The target is a response regulator receiver domain-containing protein from Algoriphagus, and the sequence used here may be one domain of a longer chain. Receiver domains typically act as phosphorylation-controlled switches in bacterial signalling.

Target sequence: MKTYTFLLIEDNEGDVLLMSEALEESGIPFRLIGLQTGQEAIDKINQFDQSELPDLVILDINLPVKNGFEVMREIRNNPKTAALPVMILSTSSNQEDRRKAGQFQPKLFYTKPSDFGEFPALVEAIVSILPKELEK

The binder is a minibinder of 72 residues, and the design that serves as the first template is this one.

Starting design: GYYLTLRKSKDENGEEVYVVTIESDDEGDEEFLMYLQDLLNYYAERRKKRGNSFEEVQEKAQKLLERMVANQ

Structure prediction before any mutation:
């Protein structure tokens, strides 16, 4: 069974916890790398080598200091990471954020749940966009 | 500071549950305190269902409280 590596860029520790608990509940094998600022994310993006790439970047667009669109731009501009699958989380589903996010071709734009019990549905959405095992 | 107490109790069906109480000696953000209490009770329940012992849940919940407060 493949172990998926997720890079979660999220400043809210409660949401990191809720994501982690829901991922554990889903039963998929995973490793979660959490970064709490856009600057940490940009630094990490610039440090990756080929063997360290995550399977999915989960990016909260509403980051303090460096906004998530700046992080997206850095991901797409770095040749090593330009093709990485990115899921964008937003605290709202407003049209402007959807339009700006679309410029960077995310796999999914998802509105963050406000209810703890709805994080499992978010994880189901994550599982739906994961790279699948090679077809045999 | 913020203070966590974990205790064993019974739900309406008589099944053991863990209950988190968060208290603050600051008269600060009551909404944050209520959020912490709700989040940590949810967390403790999930860890108990995953097979963590009372002591493991207490330790994990305390660490989570400390991280949440540090990020306030």
């Amino acid at each position: 069974m493949k172990t998926y590596t997720f890079l979660l860029i999220e400043d809210n520790e409660g949401d990191v916890l809720l994501m982690s608990e829901a991922l554990e509940e889903s039963g998929i094998p995973f490793r979660l790398i959490g970064l709490q600022t856009g600057q940490e994310a940009i630094d990490k993006i610039n440090q990756f080598d080929q063997s360290e790439l995550p399977d999915l970047v989960i990016l909260d667009i509403n980051l303090p200091v460096k906004n998530g669109f700046e992080v997206m731009r850095e991901i797409r501009n770095n040749p090593k990471t330009a093709a990485l699958p990115v899921m964008i989380l937003s605290t709202s589903s407003n049209q402007e954020d959807r339009r700006k996010a679309g410029q960077f071709q995310p796999k999914l734009f998802y509105t963050k749940p406000s209810d703890f019990g709805e994080f499992p549905a978010l994880v189901e959405a994550i599982v739906s966009i994961l790279p699948k095992e090679l077809e045999k | 500071g913020y203070y966590l107490t974990l205790r064993k109790s019974k739900d309406e069906n008589g099944e053991e549950v863990y209950v988190v109480t968060i208290e603050s000696d600051d008269e600060g953000d009551e909404e944050f305190l209520m959020y912490l209490q709700d989040l940590l009770n949810y967390y403790a329940e999930r860890r108990k269902k995953r097979g963590n012992s009372f002591e493991e849940v207490q330790e994990k919940a305390q660490k989570l409280l400390e991280r949440m407060v540090a990020n306030q």

All structures and binding outcomes described here are computed predictions; none is a laboratory measurement.

In the starting model, two binder helices lie against the target. Helix 1 carries Tyr35, Asp38, Leu39 and Tyr42, which all contact target Phe116; Leu39 and Tyr42 also reach target Leu18. Further along the same helix, Tyr43 rests on target Glu21, Arg46 forms a salt bridge with target Glu25, and Arg47 does so with target Glu21 and Glu24. Helix 2 places Leu64 on target Leu17, Arg67 in a salt bridge with target Glu13, and Met68 against target Glu13 and Gly14. Asn71, in the loop that follows, also touches Glu13. The target surface is thus a greasy patch bordered by acidic side chains.

The first step makes four replacements on binder helix 2: Q58E, K60H, L64S and M68L. Bottom line on Q58E, K60H, L64S and M68L: improved binding is predicted. Residue 58 has no steady target contact before or after, and His60 gains only a marginal touch on target Glu21. Ser64 gives up most of Leu64's packing on target Leu17, while Leu68 keeps Met68's contact with Glu13 and exchanges Gly14 for Leu17. Elsewhere, binder Tyr43 gains packing on target Leu18 and a hydrogen bond to its backbone, and Arg67 now packs on Leu17. The gain may reflect this rearranged packing, but the four replacements cannot be separated. This design becomes the template.

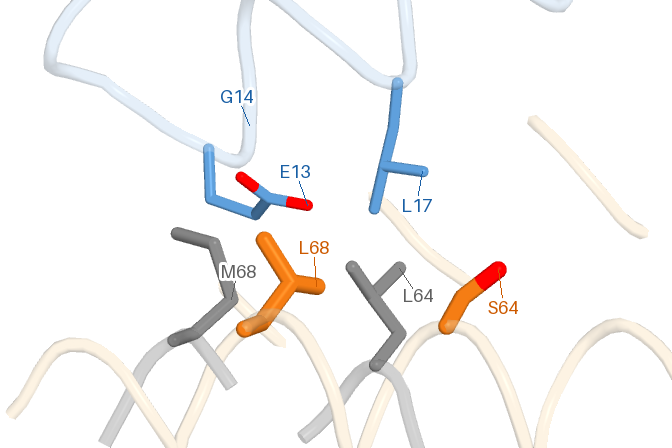
Close-up of M68L and L64S near target Glu13, Gly14 and Leu17, with the old side chains gray, the new ones orange and the target's residues blue. Dashes in these pictures mark polar contacts in a single prediction; the text counts only contacts that most of the models share.

The next step combines D38M and Y42K on binder helix 1. The D38M, Y42K variant's predicted affinity for the target decreases greatly. In the template, Asp38 makes only slight contact with target Phe116, whereas Tyr42 packs on target Leu18, Phe116 and Gly117 and hydrogen-bonds to the backbone of Phe116. The variant has no reliably modelled binding position. Lysine lacks tyrosine's aromatic ring, which probably suits this patch poorly, though D38M may contribute. The template stays.

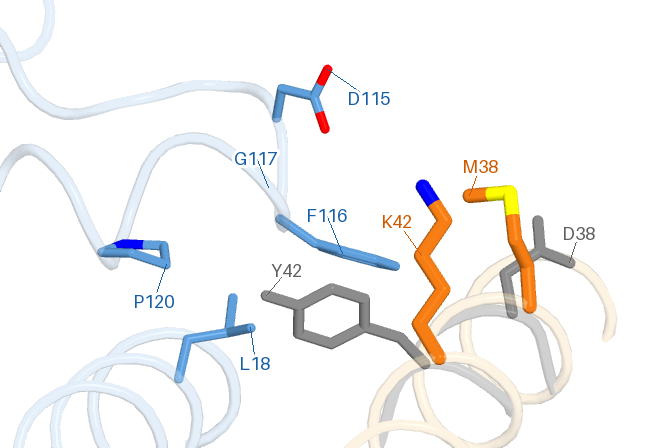
Close-up of Y42K and D38M laid onto the earlier design's pose, near target Leu18, Phe116 and Gly117.

Y42N and S64F come next, one on each binder helix. The Y42N, S64F variant looks like a much worse binder than the running best, by prediction. Tyr42 has the contacts just described, and Ser64 only grazes target Leu17. With both residues changed, the model settles on no dependable placement. Asparagine is smaller than tyrosine and not aromatic, so lost packing at position 42 is a likely factor; the effect of the bulkier Phe64 cannot be isolated. The template is kept.

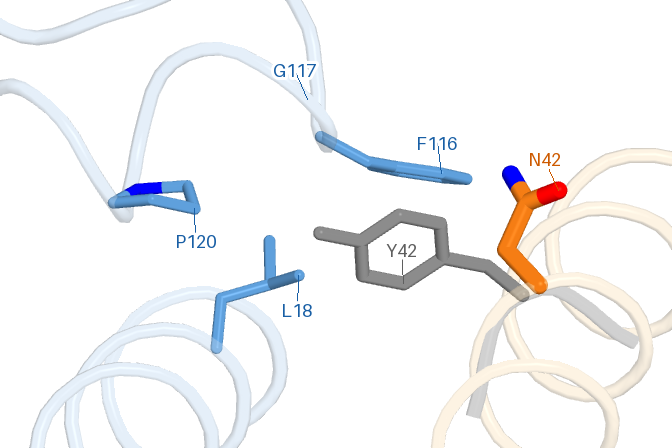
Close-up of Y42N laid onto the earlier design's pose, near target Leu18, Phe116 and Gly117.

The following step joins Y42F, R46L and R47K on helix 1 with L68M on helix 2. Bottom line on Y42F, R46L, R47K and L68M: much poorer binding is predicted. Before the change, Arg46 pairs with target Glu25, Arg47 with Glu21 and Glu24, and Leu68 packs on Glu13 and Leu17. No trustworthy interface remains afterwards. Phe42 keeps an aromatic ring but lacks the hydroxyl, and Leu46 has no charge to offer Glu25; either loss could matter, and the set does not say which dominates. The template is unchanged.

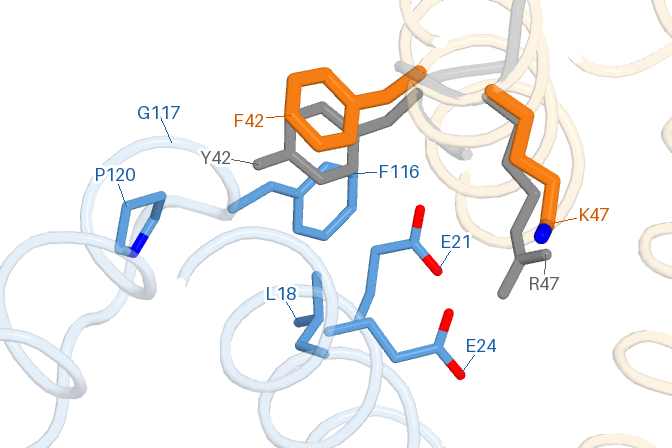
Close-up of Y42F and R47K laid onto the earlier design's pose, near target Leu18, Glu21, Glu24 and Phe116.

Y42F returns in the next step, now paired with Y35D, also on helix 1. The Y35D, Y42F variant's affinity for the target is predicted to decrease greatly. Template Tyr35 packs on target Phe116, beside the contacts of Tyr42. The variant yields no firm bound arrangement. Aspartate is small and charged, so it is likely a poor substitute for an aromatic side chain against Phe116, but Y42F shares the blame to an unknown degree. The template does not change.

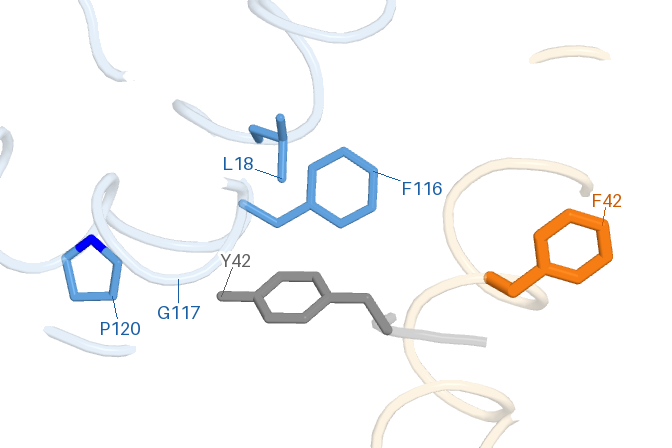
Close-up of Y42F laid onto the earlier design's pose, near target Leu18, Phe116 and Gly117.

Q37N and Y43V, both on helix 1, form the next step. The Q37N, Y43V variant looks like a far better binder than the running best, again by prediction. Residue 37 has no steady target contact in either model. Val43 retains Tyr43's packing on target Leu17 and Glu21 but loses Leu18 and the hydrogen bond to its backbone. Around it, Asp38 now packs on target Phe116, Leu39 adds Leu17, and His60 hydrogen-bonds with Glu21, while Arg67 and Leu68 no longer pack on Leu17. A smaller side chain at position 43 may let its neighbours settle closer, although the pair is not tested separately. This design becomes the template.

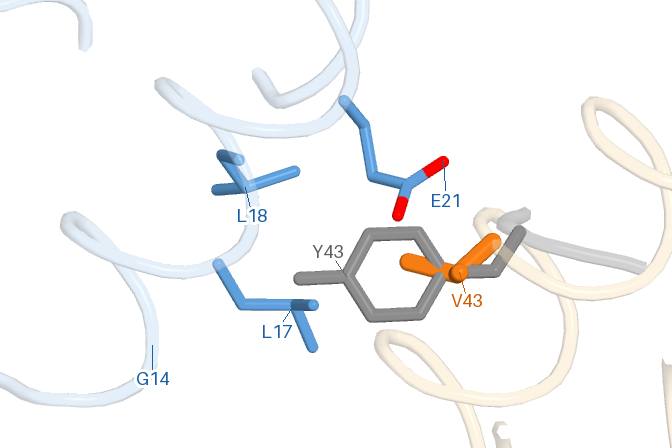
Close-up of Y43V near target Leu17, Leu18 and Glu21.

The next step gathers E23T on a strand, K49A on helix 1, and H60A and L68I on helix 2. Bottom line on E23T, K49A, H60A and L68I: much poorer binding is predicted. Residues 23 and 49 lack steady target contacts in both models. His60 loses its hydrogen bond with target Glu21, which alanine's side chain cannot replace, and residue 68 loses its packing on Glu13. The binder also sits differently on the target, so the contacts do not show which replacement is responsible. The template remains.

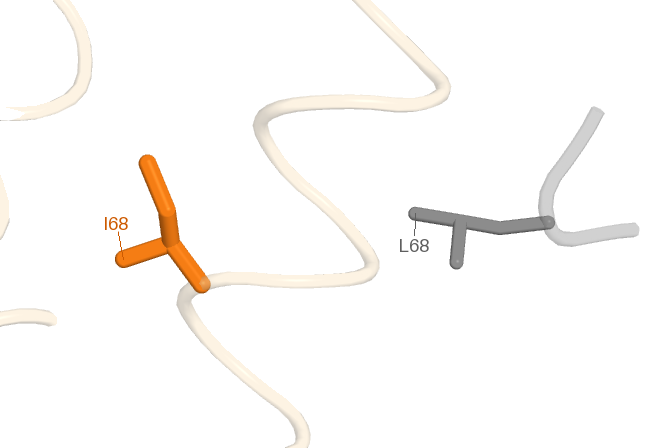
Close-up of L68I, with the old binder laid onto the new pose and no target residue close enough to be drawn.

Y42W and R46E on helix 1 follow. The Y42W, R46E variant's predicted affinity for the target decreases greatly. Trp42 still packs on target Leu18 and Phe116 but loses Gly117 and the hydrogen bond to the backbone of Phe116. At position 46, a salt bridge with target Glu25 gives way to two like charges close together. That repulsion is a plausible main cost, though the tryptophan is not cleared. Ser64 gains packing on Leu17 without rescuing the prediction. The template stands.

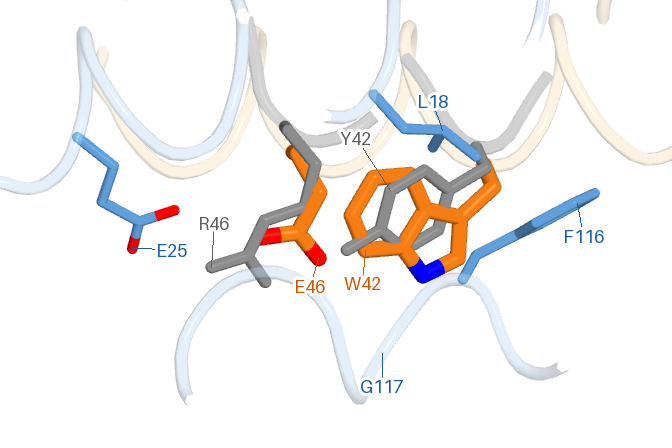
Close-up of Y42W and R46E near target Leu18, Glu25, Phe116 and Gly117.

The next step pairs E66N with L68I on helix 2. The E66N, L68I variant looks like neither a better nor a worse binder than the running best, as modelled. Residue 66 has no steady target contact either way, and Ile68 keeps Leu68's packing on target Glu13. Arg67 loses its salt bridge with Glu13, while Asn71 gains packing and a hydrogen bond there and Ser64 packs on Leu17. These gains and losses may roughly offset one another. The template is retained.

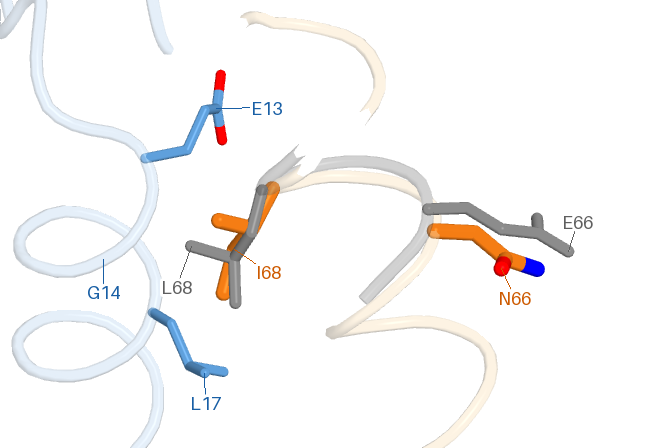
Close-up of L68I and E66N near target Glu13, Gly14 and Leu17.

L40V, R46Y and R50E on helix 1 are then combined with N71D in the loop. Bottom line on L40V, R46Y, R50E and N71D: much poorer binding is predicted. In the template, Arg46 pairs with target Glu25, and Arg50 forms salt bridges with Glu21, Glu24 and Glu25; Leu40 and Asn71 have only faint contacts, with Leu17 and Gln36. The variant's binding position cannot be modelled with confidence. Removing one positive charge and reversing another beside three glutamates probably hurts, though the shares are unknown. The template carries on.

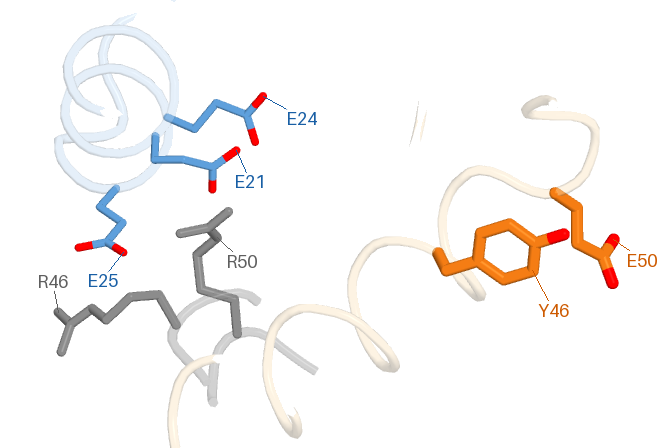
Close-up of R50E and R46Y laid onto the earlier design's pose, near target Glu21, Glu24 and Glu25.

Next come L39Y on helix 1 and L68R on helix 2. The L39Y, L68R variant's affinity for the target is predicted to decrease greatly. Leu39 packs on target Leu17, Leu18 and Phe116, and Leu68 on Glu13. The replacements leave no well-defined interface. Tyrosine is larger than leucine and may not fit the space at position 39; Arg68 would bring a charge opposite to that of Glu13, so charge alone does not explain the result. The template holds.

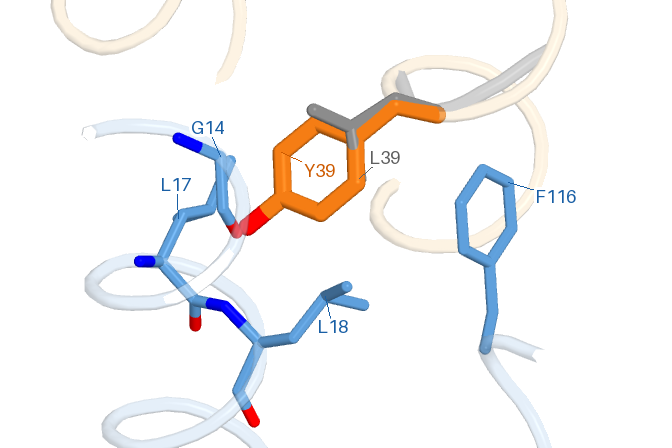
Close-up of L39Y laid onto the earlier design's pose, near target Leu17, Leu18 and Phe116.

The next set is L39F, Y42L and R46Y on helix 1 with L68N on helix 2. The L39F, Y42L, R46Y, L68N variant looks like a much worse binder than the running best in the predictions. It alters two side chains that share target Leu18 and Phe116, the partner of Glu25, and the residue packed on Glu13. No convincing bound model results. Leu42 stays greasy but loses the aromatic ring and hydroxyl, a likely cost among several. The template is still the same.

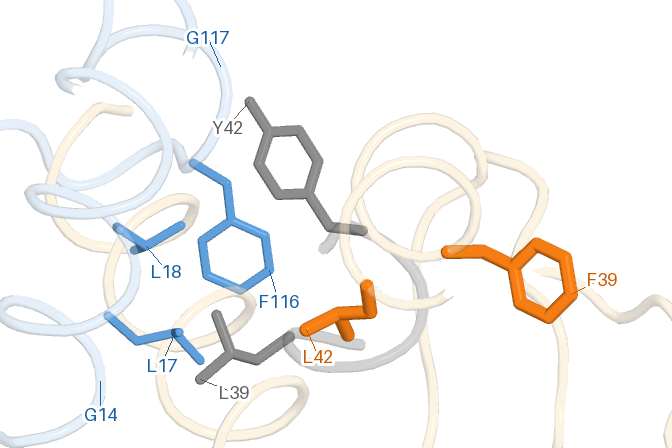
Close-up of L39F and Y42L laid onto the earlier design's pose, near target Leu17, Leu18, Phe116 and Gly117.

E59A, H60F, K63E and L68I, all on helix 2, make up the next step. Bottom line on E59A, H60F, K63E and L68I: much poorer binding is predicted. Residues 59 and 63 have no steady target contact in the template, while His60 hydrogen-bonds with target Glu21 and Leu68 packs on Glu13. The variant's placement is uncertain. Phenylalanine's side chain cannot form the hydrogen bond, a possible part of the loss, but the contacts do not settle the cause. The template persists.

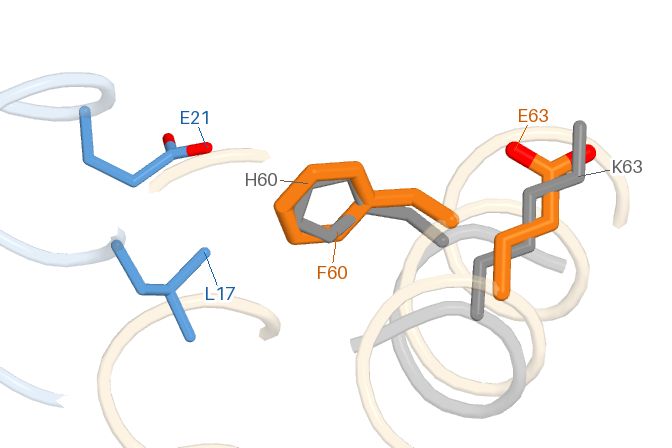
Close-up of H60F and K63E near target Leu17 and Glu21.

The next step brings D38Q, Y42E and R46P on helix 1 together with L68M on helix 2. The D38Q, Y42E, R46P, L68M variant's predicted affinity for the target decreases greatly. Asp38 and Tyr42 both pack on target Phe116 in the template, and Arg46 pairs with Glu25. None of these contacts can be relied on afterwards. Glu42 puts a charge where an aromatic ring met a greasy surface, and Pro46 tends to disrupt a helix; both are likely harmful, without a way to rank them. The template is not replaced.

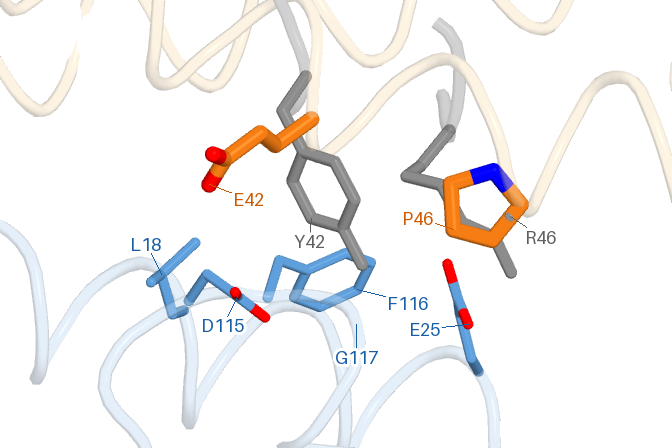
Close-up of Y42E and R46P near target Leu18, Glu25, Phe116 and Gly117.

Y42P, R46K, R47K and R50L, all on helix 1, follow. The Y42P, R46K, R47K, R50L variant looks like a much worse binder than the running best, by prediction. The three arginines form salt bridges with target Glu21, Glu24 and Glu25, and Tyr42 anchors at Phe116. The model finds no secure way to dock the variant. Lysine preserves the charge at positions 46 and 47, so the helix-breaking tendency of Pro42 and the charge lost at position 50 are likelier causes. The template continues.

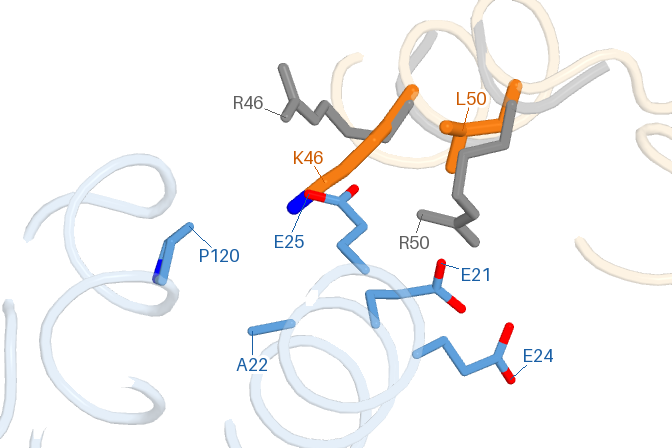
Close-up of R50L and R46K laid onto the earlier design's pose, near target Glu21, Glu24 and Glu25.

Another step takes L39I, R46Y and R50L on helix 1 with L68M on helix 2. Bottom line on L39I, R46Y, R50L and L68M: much poorer binding is predicted. Leu39 packs on target Leu17, Leu18 and Phe116, Arg46 and Arg50 face the glutamates, and Leu68 packs on Glu13. The variant gives no settled interface. Two positive charges disappear beside an acidic surface, which probably weakens the attraction, though L39I and L68M are not excluded. The template again stays in place.

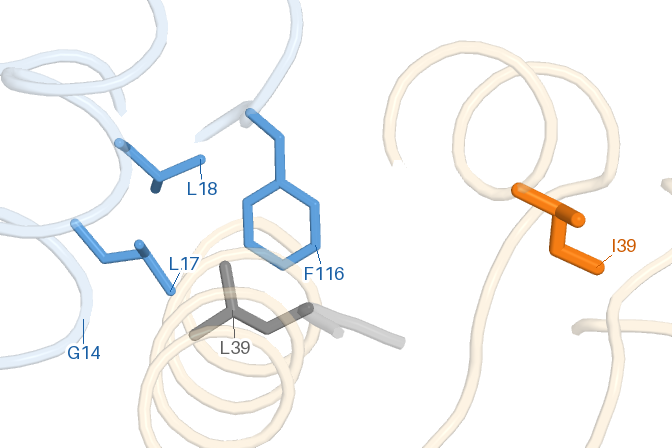
Close-up of L39I laid onto the earlier design's pose, near target Leu17, Leu18 and Phe116.

The overall best is therefore the design carrying Q37N, Y43V, Q58E, K60H, L64S and M68L, which is predicted to bind far better than the starting design.

Final design: GYYLTLRKSKDENGEEVYVVTIESDDEGDEEFLMYLNDLLNYVAERRKKRGNSFEEVEEHAQKSLERLVANQ

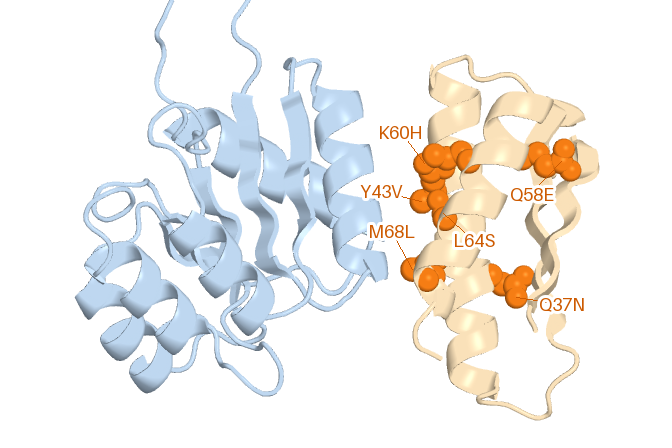
The whole final complex, with the target pale blue, the binder pale orange and the side chains that differ from the start shown as orange spheres.

Taken together, the predictions favor a binder that meets this target with a greasy, partly aromatic patch and a positively charged edge. On helix 1, Tyr35, Leu39 and Tyr42 cover target Leu17, Leu18 and Phe116. Every set that changes Tyr42 scores as far worse, whether the newcomer is aromatic, greasy, polar, charged or proline, so tyrosine is the safest choice there, although no replacement is tested alone. Leu39 has similar, equally shared support against tyrosine, phenylalanine and isoleucine. At position 43, the smaller valine accompanies the large gain, with Q37N alongside it.

Arg46, Arg47 and Arg50 answer target Glu21, Glu24 and Glu25, and the predictions favor keeping all three. Negative charge at positions 46 or 50 is best avoided; lysine at 46 or 47 appears only in losing sets, so it remains unproven rather than excluded. On helix 2, His60 can hydrogen-bond with Glu21, and a compact greasy residue suits position 68 beside Glu13: leucine is in the best design, and isoleucine is tolerated in one pairing but appears in two losing sets. Because the replacements arrive in groups, these are preferences to test one at a time, not settled rules.